Engineer: The target is pyridoxamine 5'-phosphate oxidase from Cellulomonas: MSAAGGARLTSQRVWTTLARQSFLVVAMVNRRGEGRSVGVSPAVDGDTVWFAAHGTDWKVDHLRHQPEVSLTVPVRRGGVLALVAPIPPATITCRATAEVLPVDRAPATVRRRLLMGQDVEKAVAAGTVMVRLTPHGDFVTYGVGVPLRTMLDTERARGRVPVARG

The starting design is an 86-residue minibinder: SPLKGYAFVDLEYEPESFLEFNKEFEPIIEAAFEEAARNGGRLSAASRRKYRAQLKAVFKRMLAYYKKNDAESYRFFSIVYKKHLQ

Predicted complex (target, then binder):
């Protein structure tokens, strides 16, 4: 049961929704079994999700050694109504493998979005690195691909689609 | 427009009536943003009450429509109205 209201939720639809979001949470488990999480500003390219960080950040050090993470993407719903009366977000959740990479390994579109006008050489000098997240398995969703009225019905609002598009 | 960042992919699943009501909210919100921009990012108490009243009026018309035509939408948006606009 991927959707209610007549349209079937697809992997492409979830990727399109994810690509529009400006924030997601990376959840990690350290070697002591303790949960850690951090909010990041993502950029999607193809089947990967990127964020920029300082190379000395604790999250970057963690990901160099334990790259398996969980992602949770809050999805804003309601169009302009959300500005008047904040609607609880929908969500996309998946597992991903992280790779810490030099800035110049990121696609140009990712660099433009994440560096926000700072040139590559300046970003490198400031200690910026890129993290590439490669989702795998399934996306699990709540409130994606259904009308707002359906979100009160948790069973009808849930979805699951493969990360792979086809 | 400051509203472009709020386009949601899932609007294609919404009934046409919701899309039309969204269009009624837009000019009110845009006028409030433009007034705030002219006044250093702020609205007076009087202006906040004015725009809130205009938004409430559209919301109440939406609720009346859904009470008659879509009970599930009425239930959902009644919760939103009570929590945020009433």

How does it sit?

Analyst: Binder Phe18, Phe25, Ile29, Phe59 and Phe77 gather around a hydrophobic patch formed by target Val80, Leu81 and Val84. The binder's third helix covers target Leu148, Arg149 and Leu152, while its opening loop runs past target Arg13, Arg76 and Arg77. All structures and outcomes here are predicted, not measured.

Engineer: In the binder, loop residue Asp10 grazes target Thr17 and Arg77, and Arg75 in helix 3 grazes target Leu152. Is binding gained or reduced with D10Q+R75P?

Analyst: Neither; it's predicted to be about unchanged. Gln10 rests against target Arg77 and forms backbone hydrogen bonds with Arg76 and Gly78, but binder Asp70 loses its salt bridge to target Arg149. These may offset each other. The start remains the baseline.

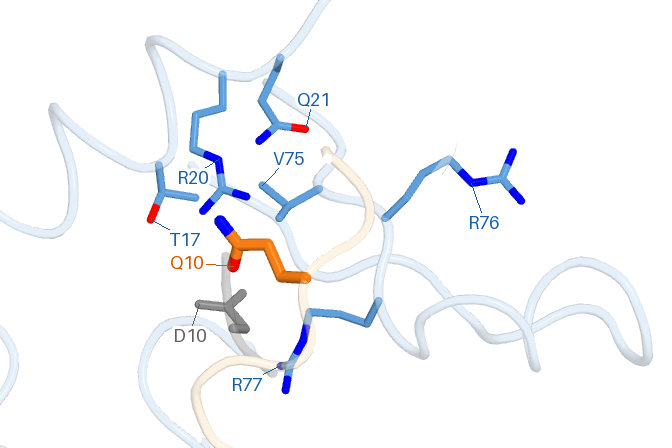
D10Q near target Thr17, Arg76 and Arg77, with the old binder laid onto the new pose, the old side chain gray, the new orange and target residues blue. These views use one predicted model apiece and draw its polar contacts as dashes; the text goes by what most predictions agree on, which may be fewer bonds.

Engineer: Binder Phe76, in helix 3, lies against target Leu148, Arg149 and Leu152. Does F76Q improve binding, or is it a liability?

Analyst: It's a predicted liability. The mutant has no reliable pose, but polar glutamine probably covers those leucines poorly.

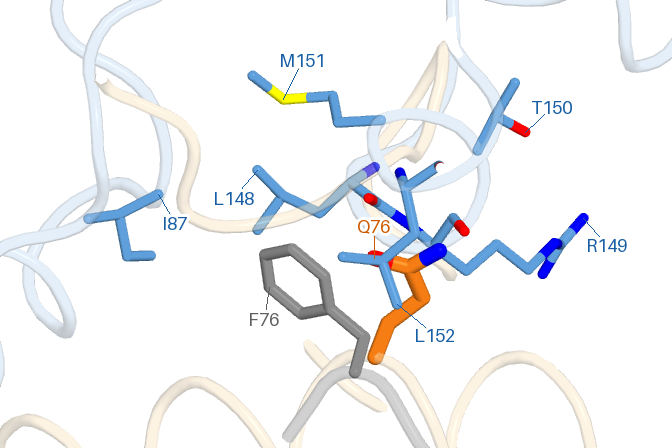
F76Q laid onto the earlier pose, beside target Leu148, Arg149 and Leu152.

Engineer: Binder loop residue Glu14 pairs with target Arg77, contacts Pro147 and Leu148, and hydrogen-bonds to Leu148's backbone. Binder Ala7 grazes target Arg20, and binder Leu85 meets target Val84. Describe A7I+E14K+L85V.

Analyst: Decline, predicted to be large. The binder can't be placed with confidence. Lysine beside target Arg77 could be repulsive, though this mutant can't separate the three substitutions.

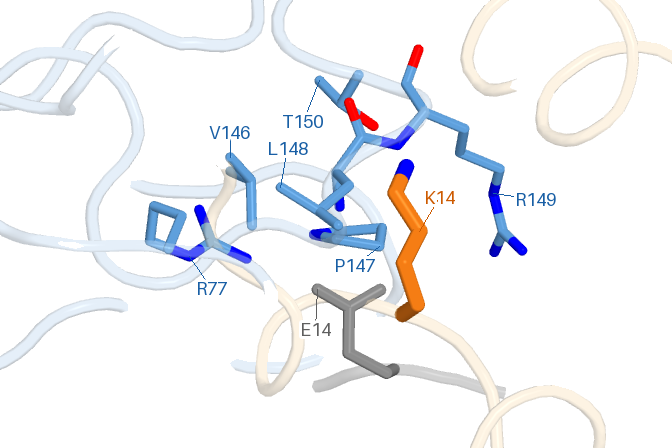
E14K laid onto the earlier pose, beside target Arg77, Pro147 and Leu148.

Engineer: Binder loop residue Tyr13 touches target Ala7, Arg13, Gly145 and Val146. So if I introduce Y13D, does binding go down?

Analyst: No, predicted binding goes up sharply, and this becomes the baseline. Asp13 keeps the contacts with target Gly145 and Val146 and forms a salt bridge with Arg13, which likely favors an acid over a ring. Nearby, binder Val9, Asp10 and Leu11 settle against the target loop at Arg76 and Gly78.

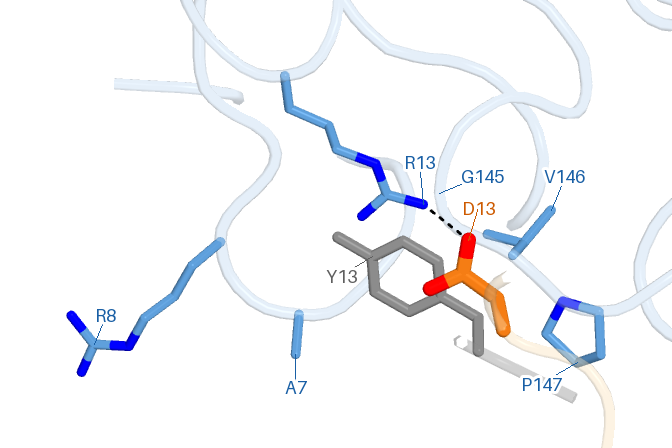
Y13D with target Arg13, Gly145 and Val146.

Engineer: In the binder's loop, Leu3 skims target Val80 and Leu83, Phe8 now skims target Arg76, and Glu14 holds target Arg77 and Leu148. Is L3V+F8I+E14W neutral?

Analyst: No, it's predicted to be highly detrimental, with no dependable pose. Tryptophan can't reproduce glutamate's salt bridge, a plausible cause, although the other substitutions may contribute.

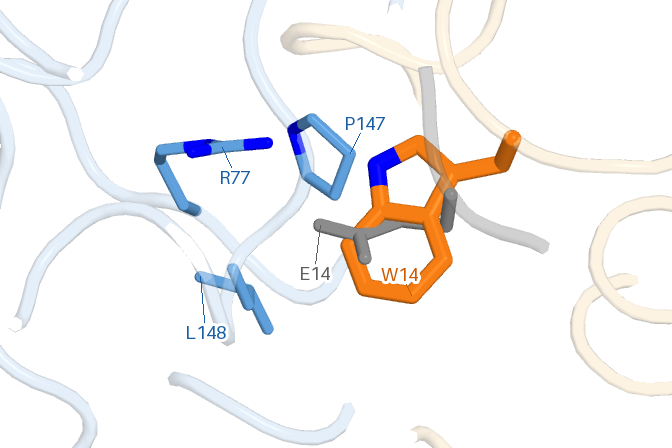
E14W with target Arg77, Pro147 and Leu148.

Engineer: In binder helix 1, Phe18 sits against target Gly78, Leu81 and Leu148, while Phe33 hardly reaches target Leu83. Is binding gained or reduced with F18Y+F33P?

Analyst: Neither; the prediction is about level, so the baseline stays. Tyr18 keeps those contacts and hydrogen-bonds to target Gly78's backbone, while Pro33 makes no lasting contact. Retaining the ring probably preserves the packing.

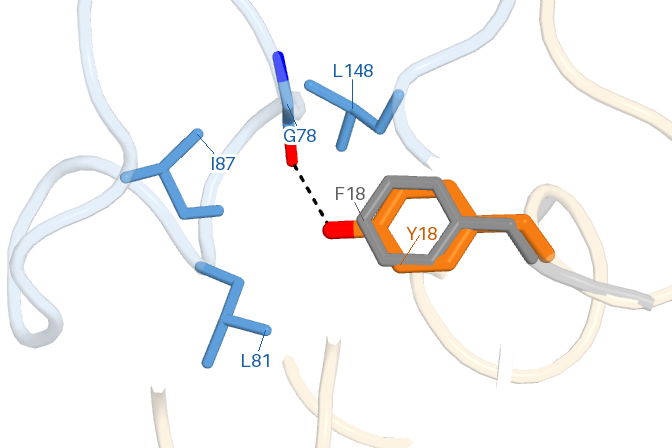
F18Y with target Gly78, Leu81 and Leu148.

Engineer: Binder Leu11 lies on target Gly78 and Gly79, and binder Phe76 now covers target Ile87, Pro88, Leu148 and Leu152. Does L11Q+F76L improve binding, or is it a liability?

Analyst: It's a liability in the prediction. Gln11 lets go of the target, and Leu76 keeps the leucines but misses Ile87 and Pro88. Lost hydrophobic packing at either position could be responsible.

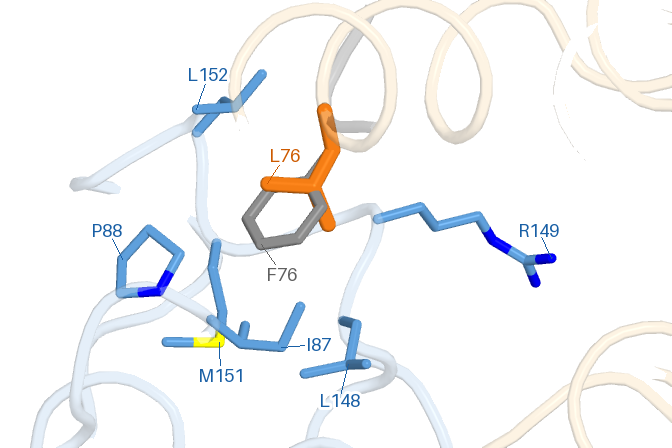
F76L with target Ile87, Pro88, Leu148 and Leu152.

Engineer: F76H alone puts a different ring on that same patch. What's the consequence?

Analyst: Decline, and a steep one as modelled. His76 reaches target Leu148, Arg149 and Leu152, but not Ile87 or Pro88. The site seems to want both size and hydrophobicity, and histidine is smaller and more polar than phenylalanine.

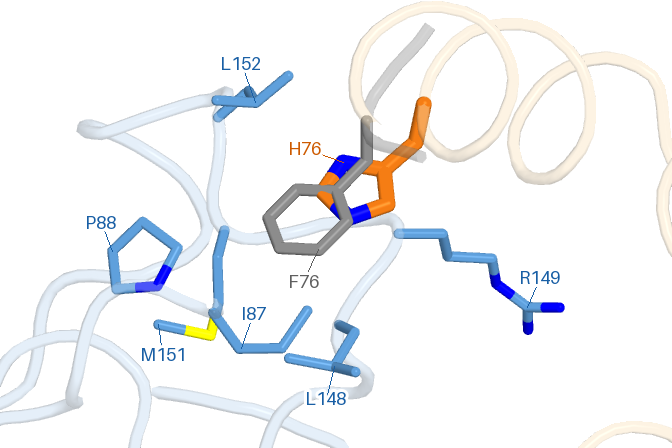
F76H with target Ile87, Leu148, Arg149 and Leu152.

Engineer: Binder loop residue Glu12 forms salt bridges with target Arg13 and Arg20, plus a backbone hydrogen bond to Arg77. If I introduce E12P, does binding go down?

Analyst: Yes, it's expected to drop. Pro12 only brushes target Arg13, and binder Val9 and Asp10 lose contacts along target Arg76 to Gly78. Beyond removing the charge, proline may force an unsuitable shape on the loop.

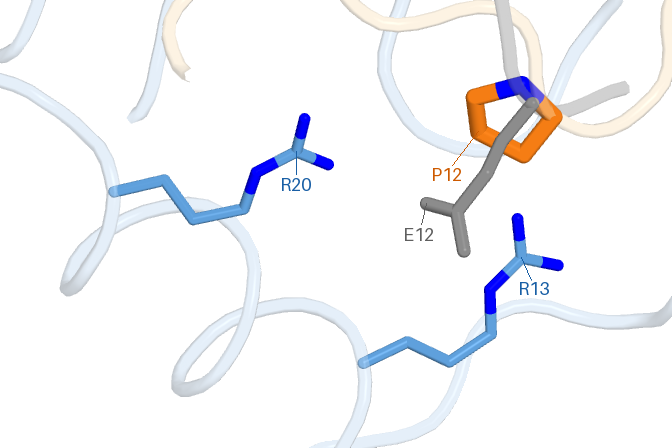
E12P with target Arg13 and Arg20.

Engineer: Binder Phe8 has only its glancing contact with target Arg76, and binder Glu14 spans target Arg77 and Leu148. Is F8A+E14L a neutral change?

Analyst: No, it's computed to be very detrimental, and no trustworthy pose emerges. Leucine offers neither glutamate's charge nor its hydrogen bonding, which may explain this, though F8A isn't ruled out.

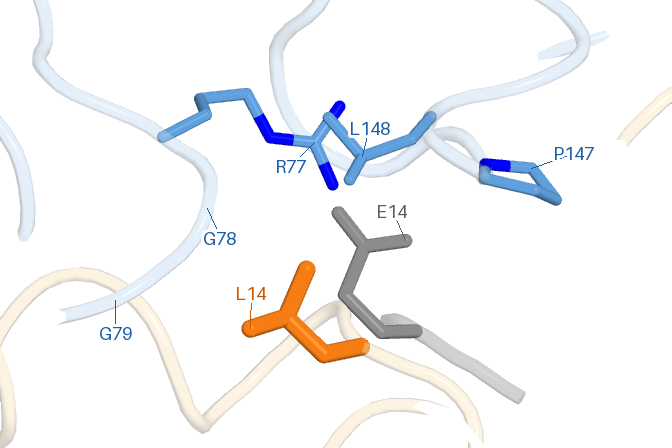
E14L with target Arg77, Pro147 and Leu148.

Engineer: Binder Asp13 pairs with target Arg13. In binder helix 1, Asn22 hydrogen-bonds to the backbone of target Gly78 and Val80, and Ile29 contacts target Val80 and Val84. Is binding gained or reduced with D13Y+N22Q+I29F?

Analyst: Greatly reduced, by prediction. Tyr13 loses the salt bridge and Gln22 the hydrogen bonds, though Phe29 adds target Leu83. Given the Y13D result, reversing it probably accounts for much of the loss.

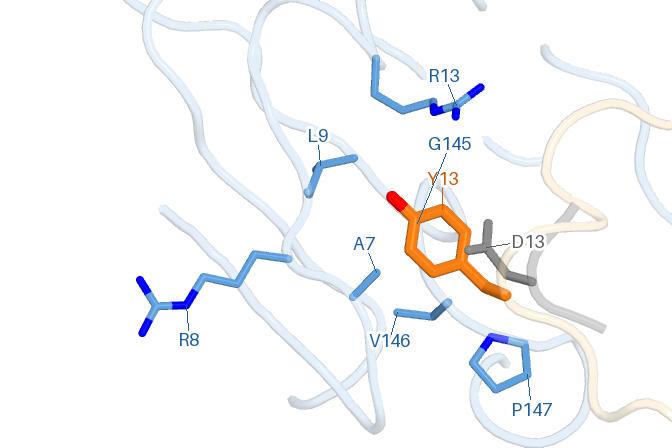
D13Y with target Ala7, Arg13, Gly145 and Val146.

Engineer: E12I+N22S replaces the binder glutamate facing target Arg13 and Arg20, along with that backbone-binding asparagine. Does it improve binding, or is it a liability?

Analyst: Neither; it's modelled as roughly neutral and isn't kept. Ile12 and Ser22 only graze target Arg13 and Val80, respectively. The old polar contacts appear dispensable, or new packing by binder Tyr6 and Phe25 compensates.

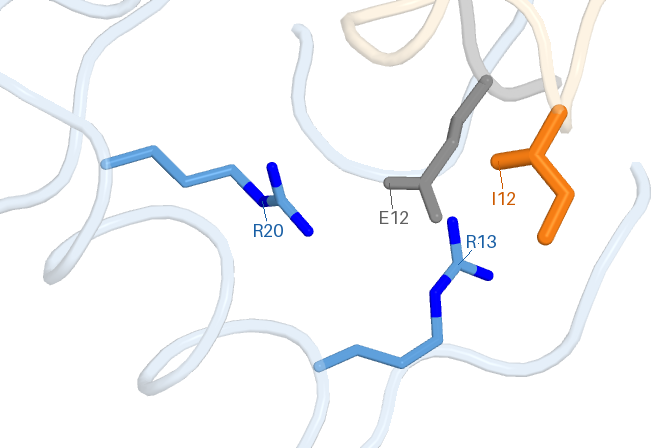
E12I with target Arg13 and Arg20.

Engineer: Binder Ala7 now has no stable contact, Phe8 skims target Arg76, and binder Ile29 meets target Val80 and Val84. Describe A7D+F8Q+I29L.

Analyst: Improvement, as predicted by the modelling, and all three join the baseline. Asp7 and Gln8 make no persistent contact, while Leu29 touches target Leu83 as well as both valines. Binder Phe25 and Phe33 also gain contacts there. Fuller coverage of this patch may help, but no substitution can take sole credit.

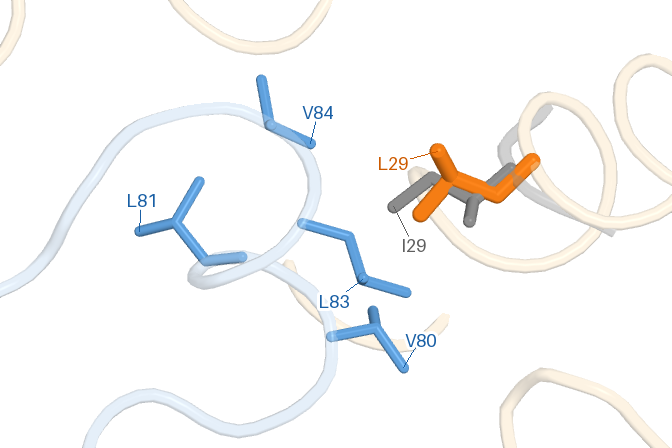
I29L with target Val80, Leu83 and Val84.

Engineer: Binder Asn22 still bonds to the backbone of target Gly78 and Val80. The binder's own Val80, in helix 3, touches target Ile87. If I introduce N22I+V80L, does binding go down?

Analyst: No, computed binding goes up, and both enter the baseline. Ile22 trades the hydrogen bonds for packing against target Val80 and Leu81, while binder Leu80 just skims target Ala85, Pro86 and Ile87. A hydrophobic residue plausibly suits position 22, though its effect isn't isolated.

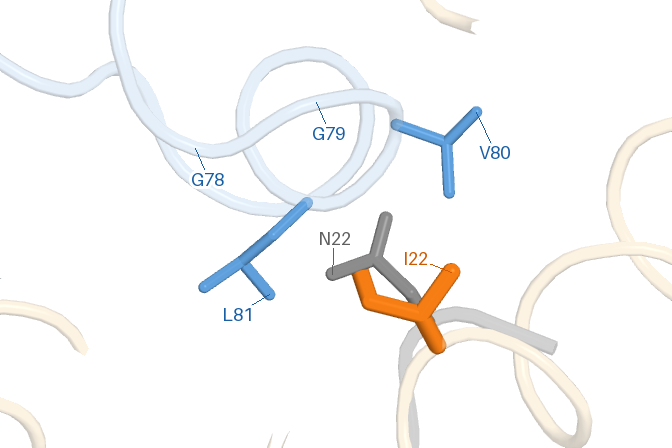
N22I with target Gly78, Val80 and Leu81.

Engineer: Binder Phe18 and Phe77 both contact target Leu81 and Leu148, and binder Glu14 retains its salt bridge and hydrogen bond. Is E14V+F18N+F77W neutral?

Analyst: No, it's predicted to be severely detrimental. Val14 keeps only target Leu148, and Asn18 only target Leu81. Trp77 adds target Ala85 and Ile87, but that apparently can't make up for the missing acid and ring.

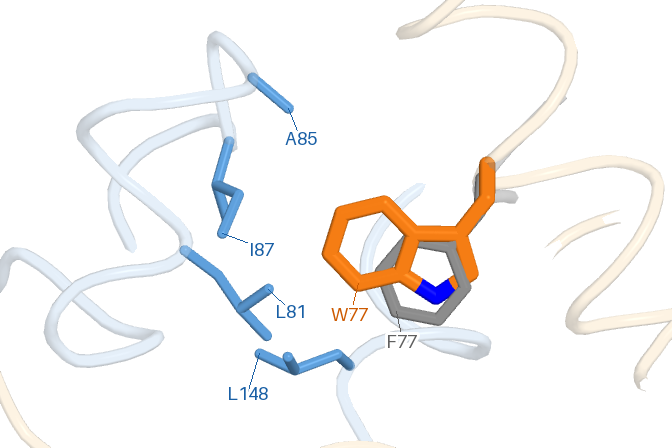
F77W with target Leu81, Ala85, Ile87 and Leu148.

Engineer: Binder Glu12 now lies against target Arg13 and forms a salt bridge with it. Is binding gained or reduced with E12Q?

Analyst: Neither; predicted binding is essentially unchanged, and Glu12 stays. Gln12 keeps the packing without the salt bridge, perhaps because binder Asp10 and Asp13 already pair with that arginine.

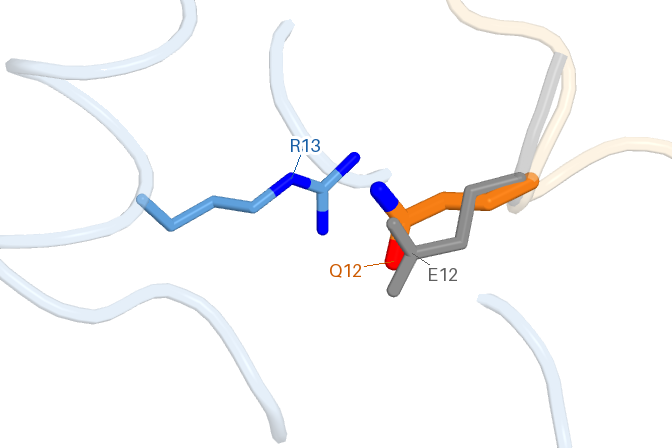
E12Q with target Arg13.

Engineer: E14F changes only the binder glutamate that engages target Arg77, Pro147 and Leu148. Does it improve binding, or is it a liability?

Analyst: It's a major predicted liability. Phe14 still touches target Leu148, but the salt bridge and the hydrogen bond to its backbone are gone. That suggests the carboxylate matters, consistent with every other mutant at this position.

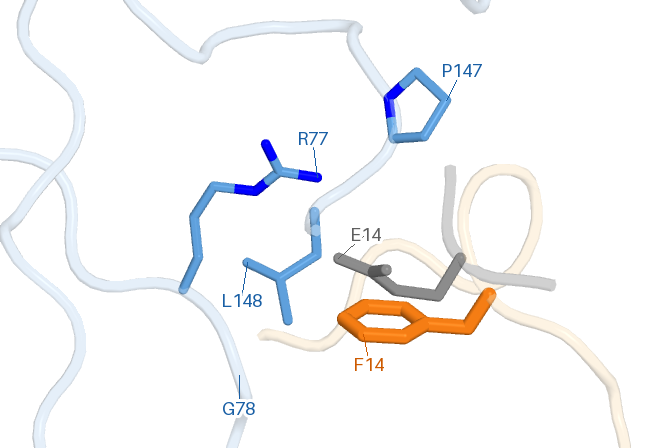
E14F with target Arg77, Pro147 and Leu148.

Engineer: Which design ranks best overall?

Analyst: The one carrying A7D+F8Q+Y13D+N22I+I29L+V80L, which has a confidently modelled interface and is predicted to bind far better than the start: SPLKGYDQVDLEDEPESFLEFIKEFEPILEAAFEEAARNGGRLSAASRRKYRAQLKAVFKRMLAYYKKNDAESYRFFSILYKKHLQ

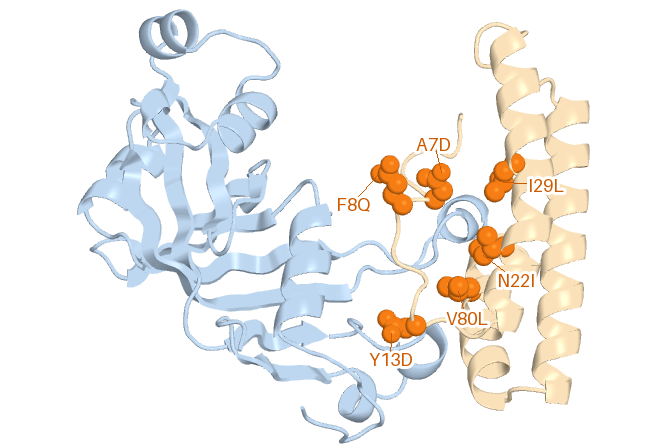
The final complex, with the target pale blue, the binder pale orange and side chains that differ from the start as orange spheres.

Engineer: What does this target want from a binder?

Analyst: The predictions favor an acidic loop beside a hydrophobic helical face. In the loop, binder Glu14 engages target Arg77 and the Leu148 backbone, and binder Asp13 pairs with target Arg13. Charge at binder position 12 looks optional.

On the helices, they favor a large nonpolar ring at binder position 76, over target Leu148 and Leu152. Binder Phe18 and Phe77 span target Leu81 and Leu148, while binder Ile22 and Leu29 cover the patch from target Val80 to Val84, though those four positions change only in combined mutants.

They disfavor replacing Glu14, restoring tyrosine at 13, putting proline at 12, or making position 76 smaller or more polar.